Nanobody design against a DNA ligase D 3'-phosphoesterase domain protein

The nanobody covers a surface made of an exposed loop, with a tryptophan and a tyrosine side by side, and neighbouring strands that mix arginines with leucines. The target is a DNA ligase D 3'-phosphoesterase domain-containing protein from an Acidobacteriota bacterium. Every structure and binding effect described here is computed, not measured.

Target sequence: MVSRFKVHRHRTGRPHFDLRVIEGDRLRNWSLLRQPPVRSGERRLAVERESLAAADLDRRSFHEEAFGDGDVTTWDEGEVSVTLIGANKLVLDFQGTRLNGRYEIRRLRWYPGNRWLLLKA

Starting nanobody: QVQLVESGGSLVQPGGSLRLSCAASGRTSSIAPIGWFRQAPGKEREFVAAIFWKSGRTNYADSAKGRFTLSRDNTKNTVYLQMNSLKPDDTAVYYCAALVIDESSDDGNILIYWGQGTQVTVSS

Folding the sequences together gives this model.
Amino acid sequence: MVSRFKVHRHRTGRPHFDLRVIEGDRLRNWSLLRQPPVRSGERRLAVERESLAAADLDRRSFHEEAFGDGDVTTWDEGEVSVTLIGANKLVLDFQGTRLNGRYEIRRLRWYPGNRWLLLKA
Amino acid sequence: QVQLVESGGSLVQPGGSLRLSCAASGRTSSIAPIGWFRQAPGKEREFVAAIFWKSGRTNYADSAKGRFTLSRDNTKNTVYLQMNSLKPDDTAVYYCAALVIDESSDDGNILIYWGQGTQVTVSS
């Protein structure tokens, strides 16, 4: 299914990236402490946060907007084809400027929390 | 590189017990969680249990809670899965798996290593 995504870069406080992907009527939300993978074979830890409504893709969170005097920038955005493989894996075909091509994000089942591995194929 | 070698799989009767071992070798200092997955015929590989090497914290799948206990021997880089009250549904190939985080890498290199598996069969 073709969908939309955005990646925001946060430079202050605890620097990180937020990857947000529309899946159906919800906006999936992963935080990464490192830049998302841009080269094949790169792998990143991602922590899933509470999902938002799909309509919120173009809106920063209230806290981000309250702190955003240049602290939050759009790092990438575009279309993405999303394929669900059970509850613990997504195949993501990004069509962004920096994120392009086939990616996988899969839950790290060793952990009791919402830790995932984002991999560019 | 990390190598994982499982042992202890066998045929047991329902209600029986079995202890699996996983010996880790190689660059074992970078192992974060290590544990067990299993795959029954015709099913996807599923998580069973994991232990975090430094903290000793454990995480169990619902199917394992109360019946299986994961432990470690720090001196031998070995983890054990004690399986009690075994049921036919526990029949599977059991795989040891470790997640390695190389904190010396700028990109937080994350690797997953798998053993070859050991067969557990629960049958009367």

Numbering is sequential along each chain, not by an antibody scheme. At the start, binder Pro33, Phe37, Phe47, Ala50, Ala97, Leu99 and Ile112 surround target Trp110, while binder Ile110, in CDR3, rests on target Leu45 and Leu117. Each candidate is made from and compared with the template, meaning the best design so far.

1. Pro33→Lys and Asp106→Gly. Predicted affinity falls sharply. In the template, Pro33 of CDR1 lies against target Trp110 and Tyr111, and the backbone of CDR3 residue Asp106 hydrogen-bonds to target Arg34. The candidate cannot be placed reliably, so its contacts are unknown. A charge beside the aromatic rings may be costly, as may the flexibility that glycine adds to CDR3. Neither mutation is kept.

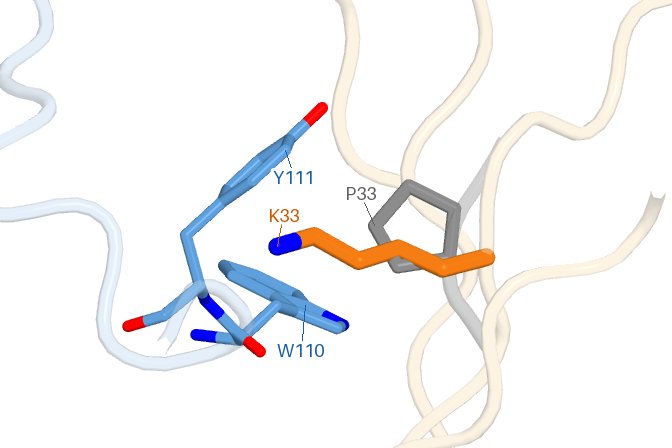
Pro33→Lys overlaid on the template pose near target Trp110 and Tyr111, with the old side chain gray, the new one orange and target residues blue. In every panel, a dashed line is a polar contact in that particular model; the text follows the consensus of the predictions, so the two can differ.

2. Ala50→Arg and Leu99→Arg are together expected to reduce affinity greatly. Ala50 in CDR2 and Leu99 in CDR3 both touch target Trp110 in the template, and Leu99 also reaches target Leu108. No dependable complex emerges with the arginines. Long, charged side chains probably fit poorly in the nonpolar pocket around the indole ring, particularly facing an arginine-rich target. The template stands.

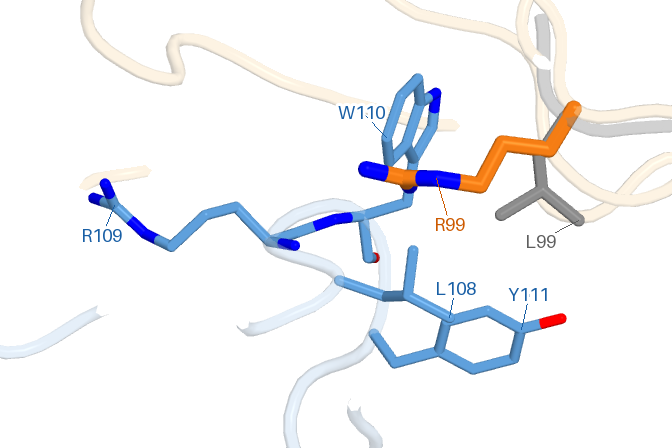
Leu99→Arg superimposed on the template pose, with target Leu108, Arg109, Trp110 and Tyr111.

3. With Gly35→Val and Phe52→Val, the candidate underperforms badly in silico and is dropped. Template Gly35 only grazes target Trp110, while Phe52 in CDR2 leans on target Tyr111. The new binding mode is uncertain. Valine could crowd the tryptophan at position 35 or be too short to reach the tyrosine from position 52.

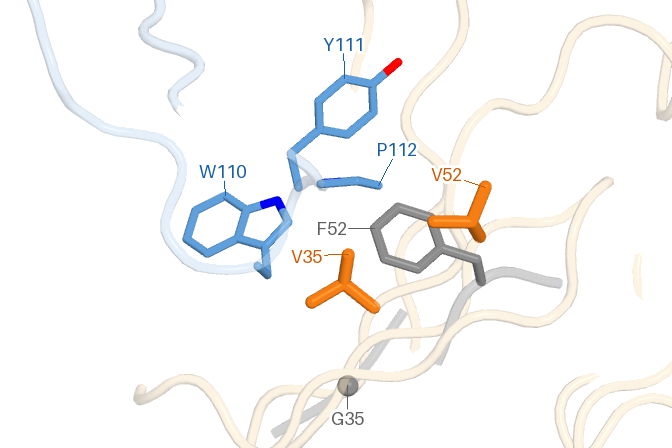
Phe52→Val and Gly35→Val beside target Trp110, Tyr111 and Pro112.

4. Asn59→Thr and Ser105→Leu. The modelled interface deteriorates severely, and the template is unchanged. Asn59 in CDR2 hydrogen-bonds to the backbone of target Trp110 and touches target Pro112, whereas Ser105 makes only glancing contact with target Arg34. The candidate gives no trustworthy geometry, but threonine plausibly lacks the reach to replace the amide's bond.

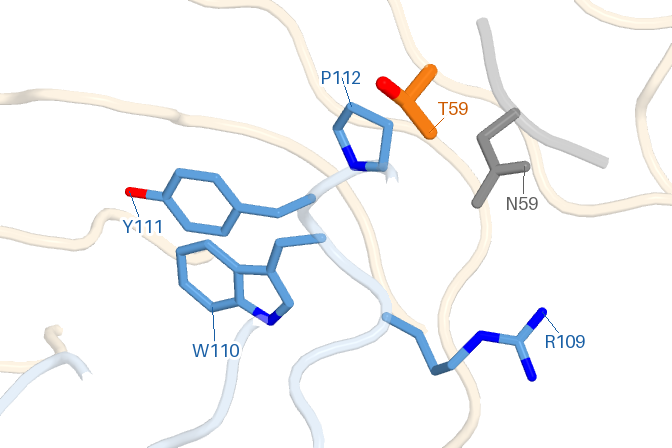
Asn59→Thr next to the target loop from Arg109 to Pro112.

5. Asn59→Ser and Leu111→Val bring a steep fall in predicted affinity and are discarded. Leu111 merely brushes target Arg43 in the template, so suspicion falls on the loss of the Asn59 amide that holds the target backbone. Both short hydroxyl replacements fit that reading, although each comes with another mutation and neither yields a reliable complex.

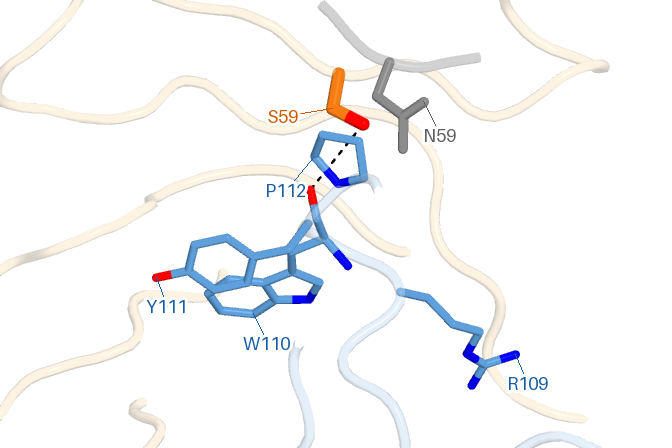
Asn59→Ser with target Arg109, Trp110, Tyr111 and Pro112.

6. Pro33→Ile and Asp107→Glu. Predicted affinity rises, and this candidate becomes the template. Ile33 keeps the contact with target Trp110 but gives up Tyr111. Where Asp107 hardly met target Arg43 and Arg44, Glu107 lies against target Gln35 and Arg44 and bonds to Arg44 through its own backbone. Binder Asn109 now touches target Glu42 and bonds to the Arg43 backbone, and binder Asn59 picks up target Tyr111. In exchange, the backbone bonds from binder Ala97 to target Trp110 and binder Asp106 to target Arg34 disappear, as does binder Leu99's contact with target Leu108. The longer side chain at 107 may help seat CDR3 along the strand, but its contribution cannot be separated from that of Ile33.

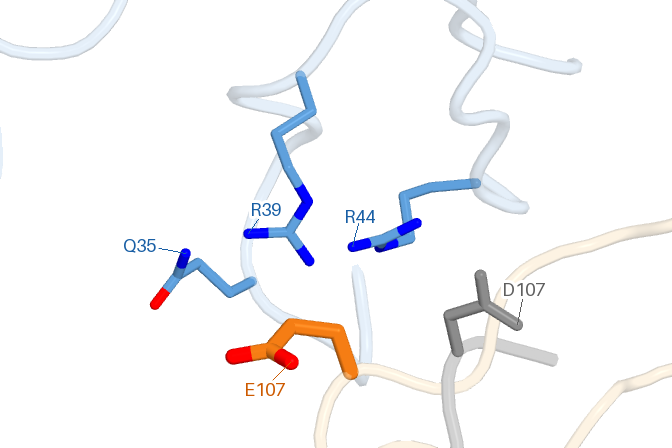
Asp107→Glu among target Gln35, Arg39 and Arg44.

7. The candidate with Ile33→Arg and Ile110→Gln underperforms the new template by a wide margin in silico and is set aside. Ile33 had been touching target Trp110. Ile110 had rested on target Arg43 and Arg44, with its main chain hydrogen-bonded to that of Arg43. No clear placement survives, possibly because both mutations put polar groups where hydrocarbon met the target.

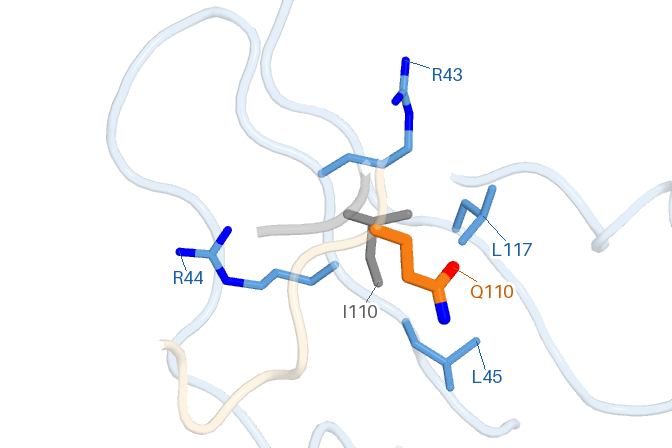
Ile110→Gln laid over the template pose, with target Arg43, Arg44, Leu45 and Leu117.

8. Ile34→Tyr and Ile110→Tyr. Predicted affinity drops heavily, so the template stays. Ile34 has only marginal contact with target Trp110, while Ile110 sits against the target strand at Arg43. The candidate's orientation is unresolved. A bulky ring at 110 might pry the paired backbones apart, and one at 34 might disturb the nanobody's own packing beneath CDR1.

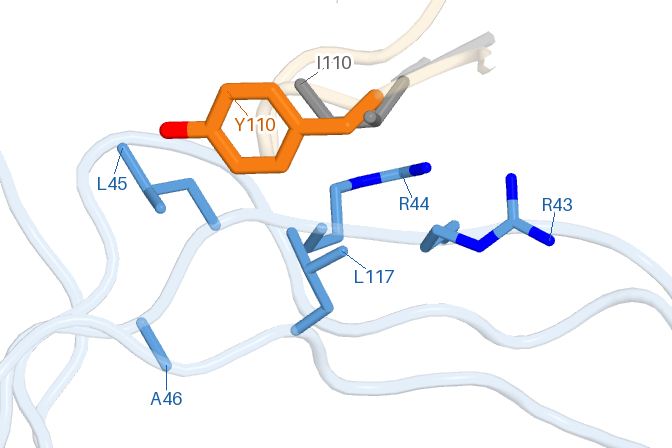
Ile110→Tyr placed on the template pose near target Arg43 to Ala46 and Leu117.

9. Asp106→Asn with Ile110→Lys is expected to reduce affinity substantially and is not carried forward. Asp106 by now only skims target Arg34, whereas Ile110 lies on target Arg43 and Arg44. There is no credible new complex to inspect. Removing a negative charge and adding a positive one may be unfavourable opposite these arginines, on top of losing the isoleucine's shape.

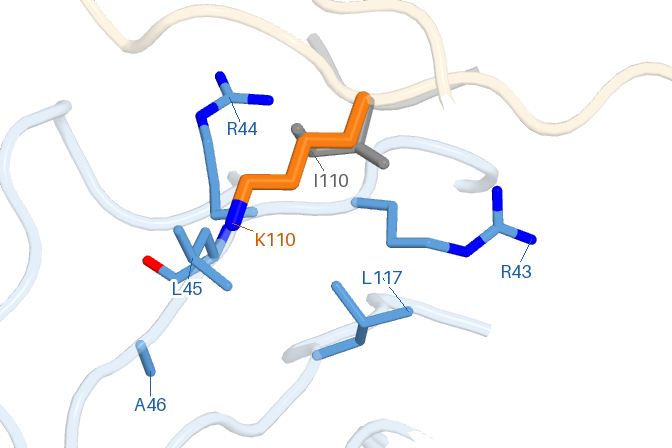
Ile110→Lys overlaid on the template pose, facing target Arg43, Arg44, Leu45 and Leu117.

10. After Leu99→Asn and Ile110→Val, the modelled interface deteriorates markedly, and both are rejected. Template Leu99 supplies nonpolar surface to target Trp110, which asparagine would replace poorly. Valine removes just a methylene from the side chain on target Arg43 and Arg44. With the complex undefined and the mutations paired, it remains open whether valine alone would be tolerated.

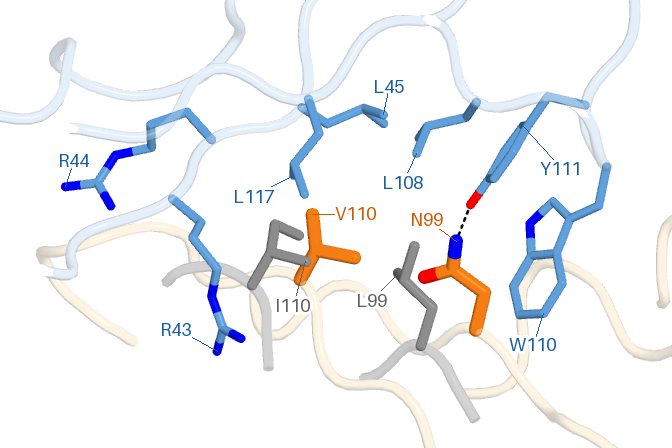
Ile110→Val and Leu99→Asn with target residues including Arg43, Arg44, Leu108 and Trp110.

11. Phe52→Trp and Asp106→Trp. This candidate greatly underperforms in silico, leaving the template in place. Phe52 had contacted target Tyr111, and Asp106 had been at the fringe of target Arg34. The enlarged binder finds no convincing position, and either indole may be too large for its site.

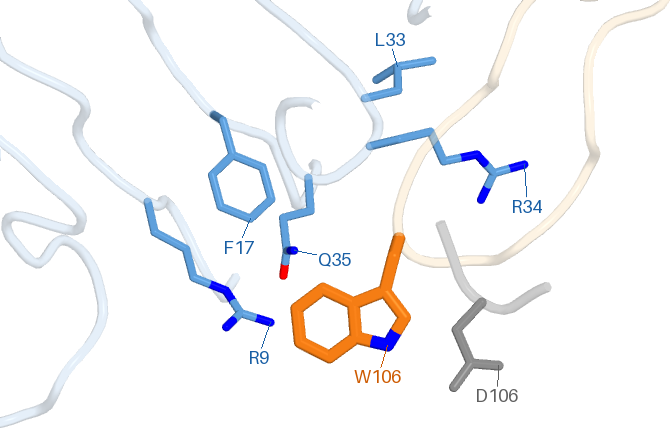
Asp106→Trp superimposed on the template pose near target Arg9, Phe17, Leu33, Arg34 and Gln35.

12. Ile101→Val and Glu107→Gln are together expected to enhance affinity, and both enter the template. Position 101 has no stable target contact before or after. Gln107 still lies against target Gln35 and Arg44, but its backbone bond moves from Arg44 to target Arg34, and binder Ile110 gains contact with target Leu117. A negative charge at 107 thus appears unnecessary despite the nearby arginines, and length may matter more. An indirect effect of Val101 on loop shape is also possible.

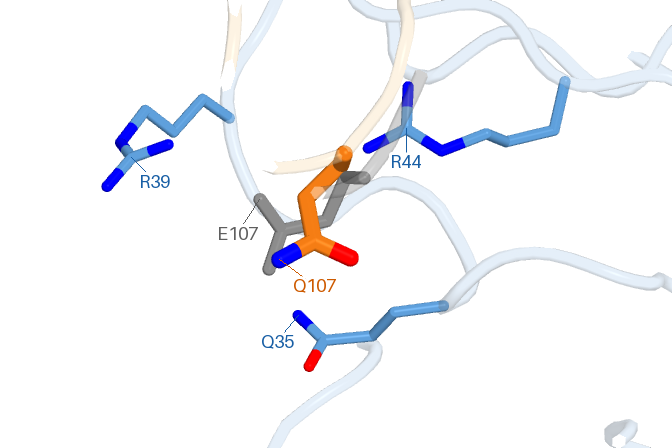
Glu107→Gln beside target Gln35, Arg39 and Arg44.

13. Phe52→Gln and Glu103→Pro. The modelled interface improves, giving a new template. Gln52 touches target Tyr111 as phenylalanine did, while Pro103 gives up a salt bridge to target Arg34 and makes no lasting contact. Binder Ile33 regains target Tyr111, and binder Leu99 trades target Leu117 for Leu108. The hydrogen bond from binder Asn59 shifts from the backbone of target Trp110 to that of Arg109, which binder Phe37 no longer touches. These exchanges do not clearly explain the gain, though proline may stiffen CDR3 in a useful shape.

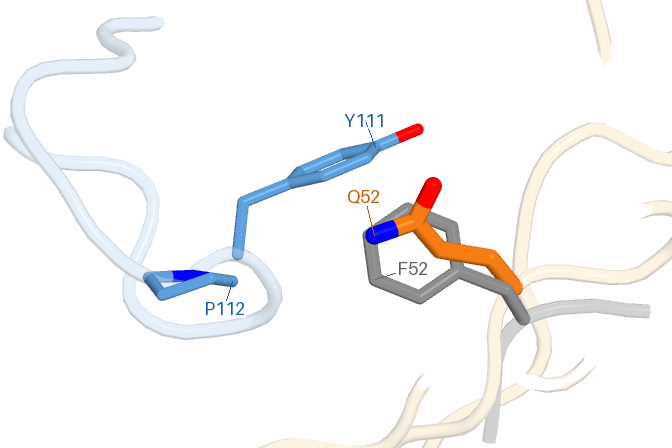
Phe52→Gln next to target Tyr111 and Pro112.

14. With Gly35→Phe and Leu111→Pro, predicted affinity falls far below that of the template, which is retained. The original residues only lightly touch target Trp110 and Arg43, respectively, and the candidate has no well-defined binding mode. Phenylalanine, like valine earlier, may fill space that the tryptophan needs. Proline could also distort the backbone beside binder Ile110.

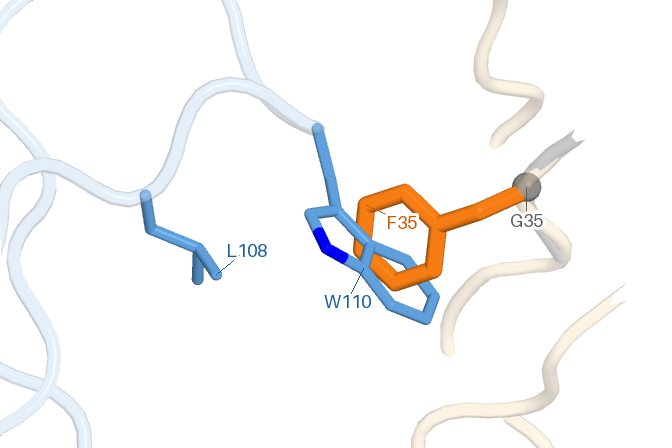
Gly35→Phe laid over the template pose, with target Leu108 and Trp110.

15. Ala97→Ser and Ile112→His. The pair is expected to reduce affinity strongly and is not adopted. In the template both CDR3 residues line the pocket for target Trp110, and Ile112 also meets target Arg43. The new contacts cannot be assigned with confidence, but a more polar lining would plausibly suit the indole less well.

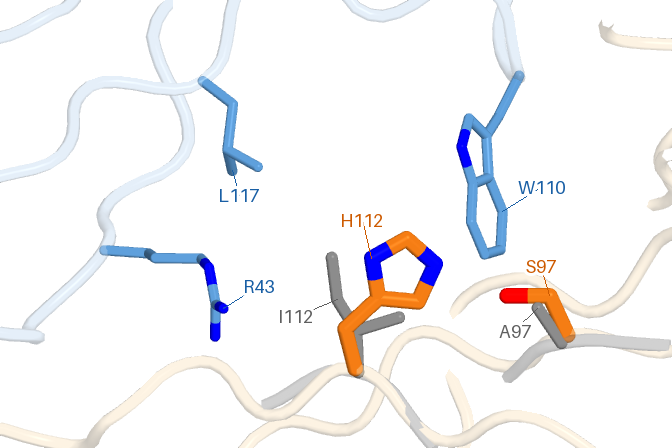
Ile112→His and Ala97→Ser placed on the template pose near target Arg43, Trp110 and Leu117.

16. The candidate with Gln52→Leu and Leu111→Trp underperforms severely in silico, and the template holds. Leu52 keeps target Tyr111 and adds Pro112, and binder Trp111 presses on target Arg43, which leucine had scarcely reached. Binder Arg57 gains target Pro112, while binder Asn59 loses it and recovers its bond to the target Trp110 backbone. However, binder Ile110 loses a backbone hydrogen bond to target Arg43, and binder Ile112 no longer touches that arginine. The new tryptophan may displace Arg43 from more valuable contacts, although Leu52 could share the blame.

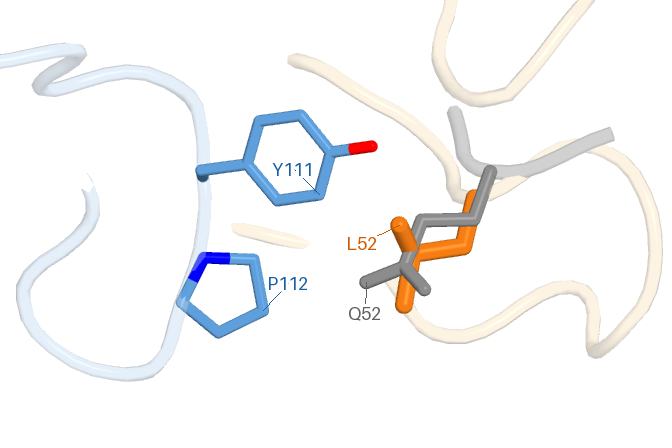
Gln52→Leu beside target Tyr111 and Pro112.

The best design is candidate 13, which carries Pro33→Ile, Phe52→Gln, Ile101→Val, Glu103→Pro and Asp107→Gln. It far outperforms the starting nanobody in silico, and its interface is predicted with moderate confidence.

Final sequence: QVQLVESGGSLVQPGGSLRLSCAASGRTSSIAIIGWFRQAPGKEREFVAAIQWKSGRTNYADSAKGRFTLSRDNTKNTVYLQMNSLKPDDTAVYYCAALVVDPSSDQGNILIYWGQGTQVTVSS

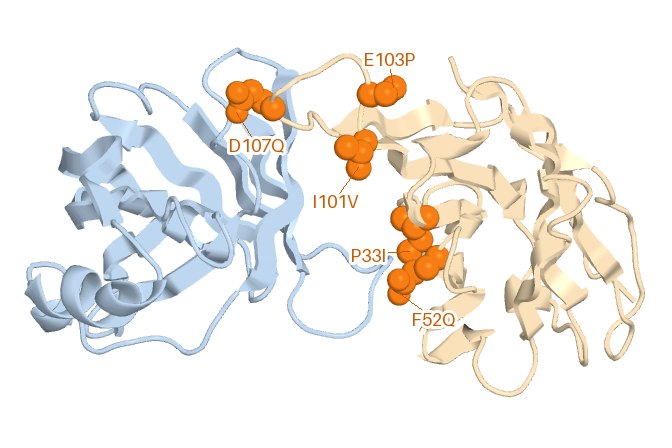
The whole final complex, with the target pale blue, the binder pale orange and side chains that differ from the start shown as orange spheres.

The predictions favor a nonpolar pocket around target Trp110, built from binder Ile33, Phe37, Phe47, Ala50, Ala97, Leu99 and Ile112, with Gly35 apparently leaving room for the ring. At its rim, they favor Asn59 for bonding to the target backbone. Binder position 52 meets target Tyr111 and need not be aromatic: glutamine serves, whereas valine, tryptophan and leucine appear only in pairs with much lower predicted affinity.

Along target Glu42 to Arg44, the predictions favor a CDR3 held by hydrogen bonds involving the backbones, with a long polar side chain such as glutamine at 107, asparagine at 109 and isoleucine at 110. They argue against positive or polar groups in the tryptophan pocket, shortening binder Asn59, replacing Ile110, and putting bulk at 35 or tryptophan or proline at 111. Because all mutations come in pairs, each of these single-position preferences remains an inference.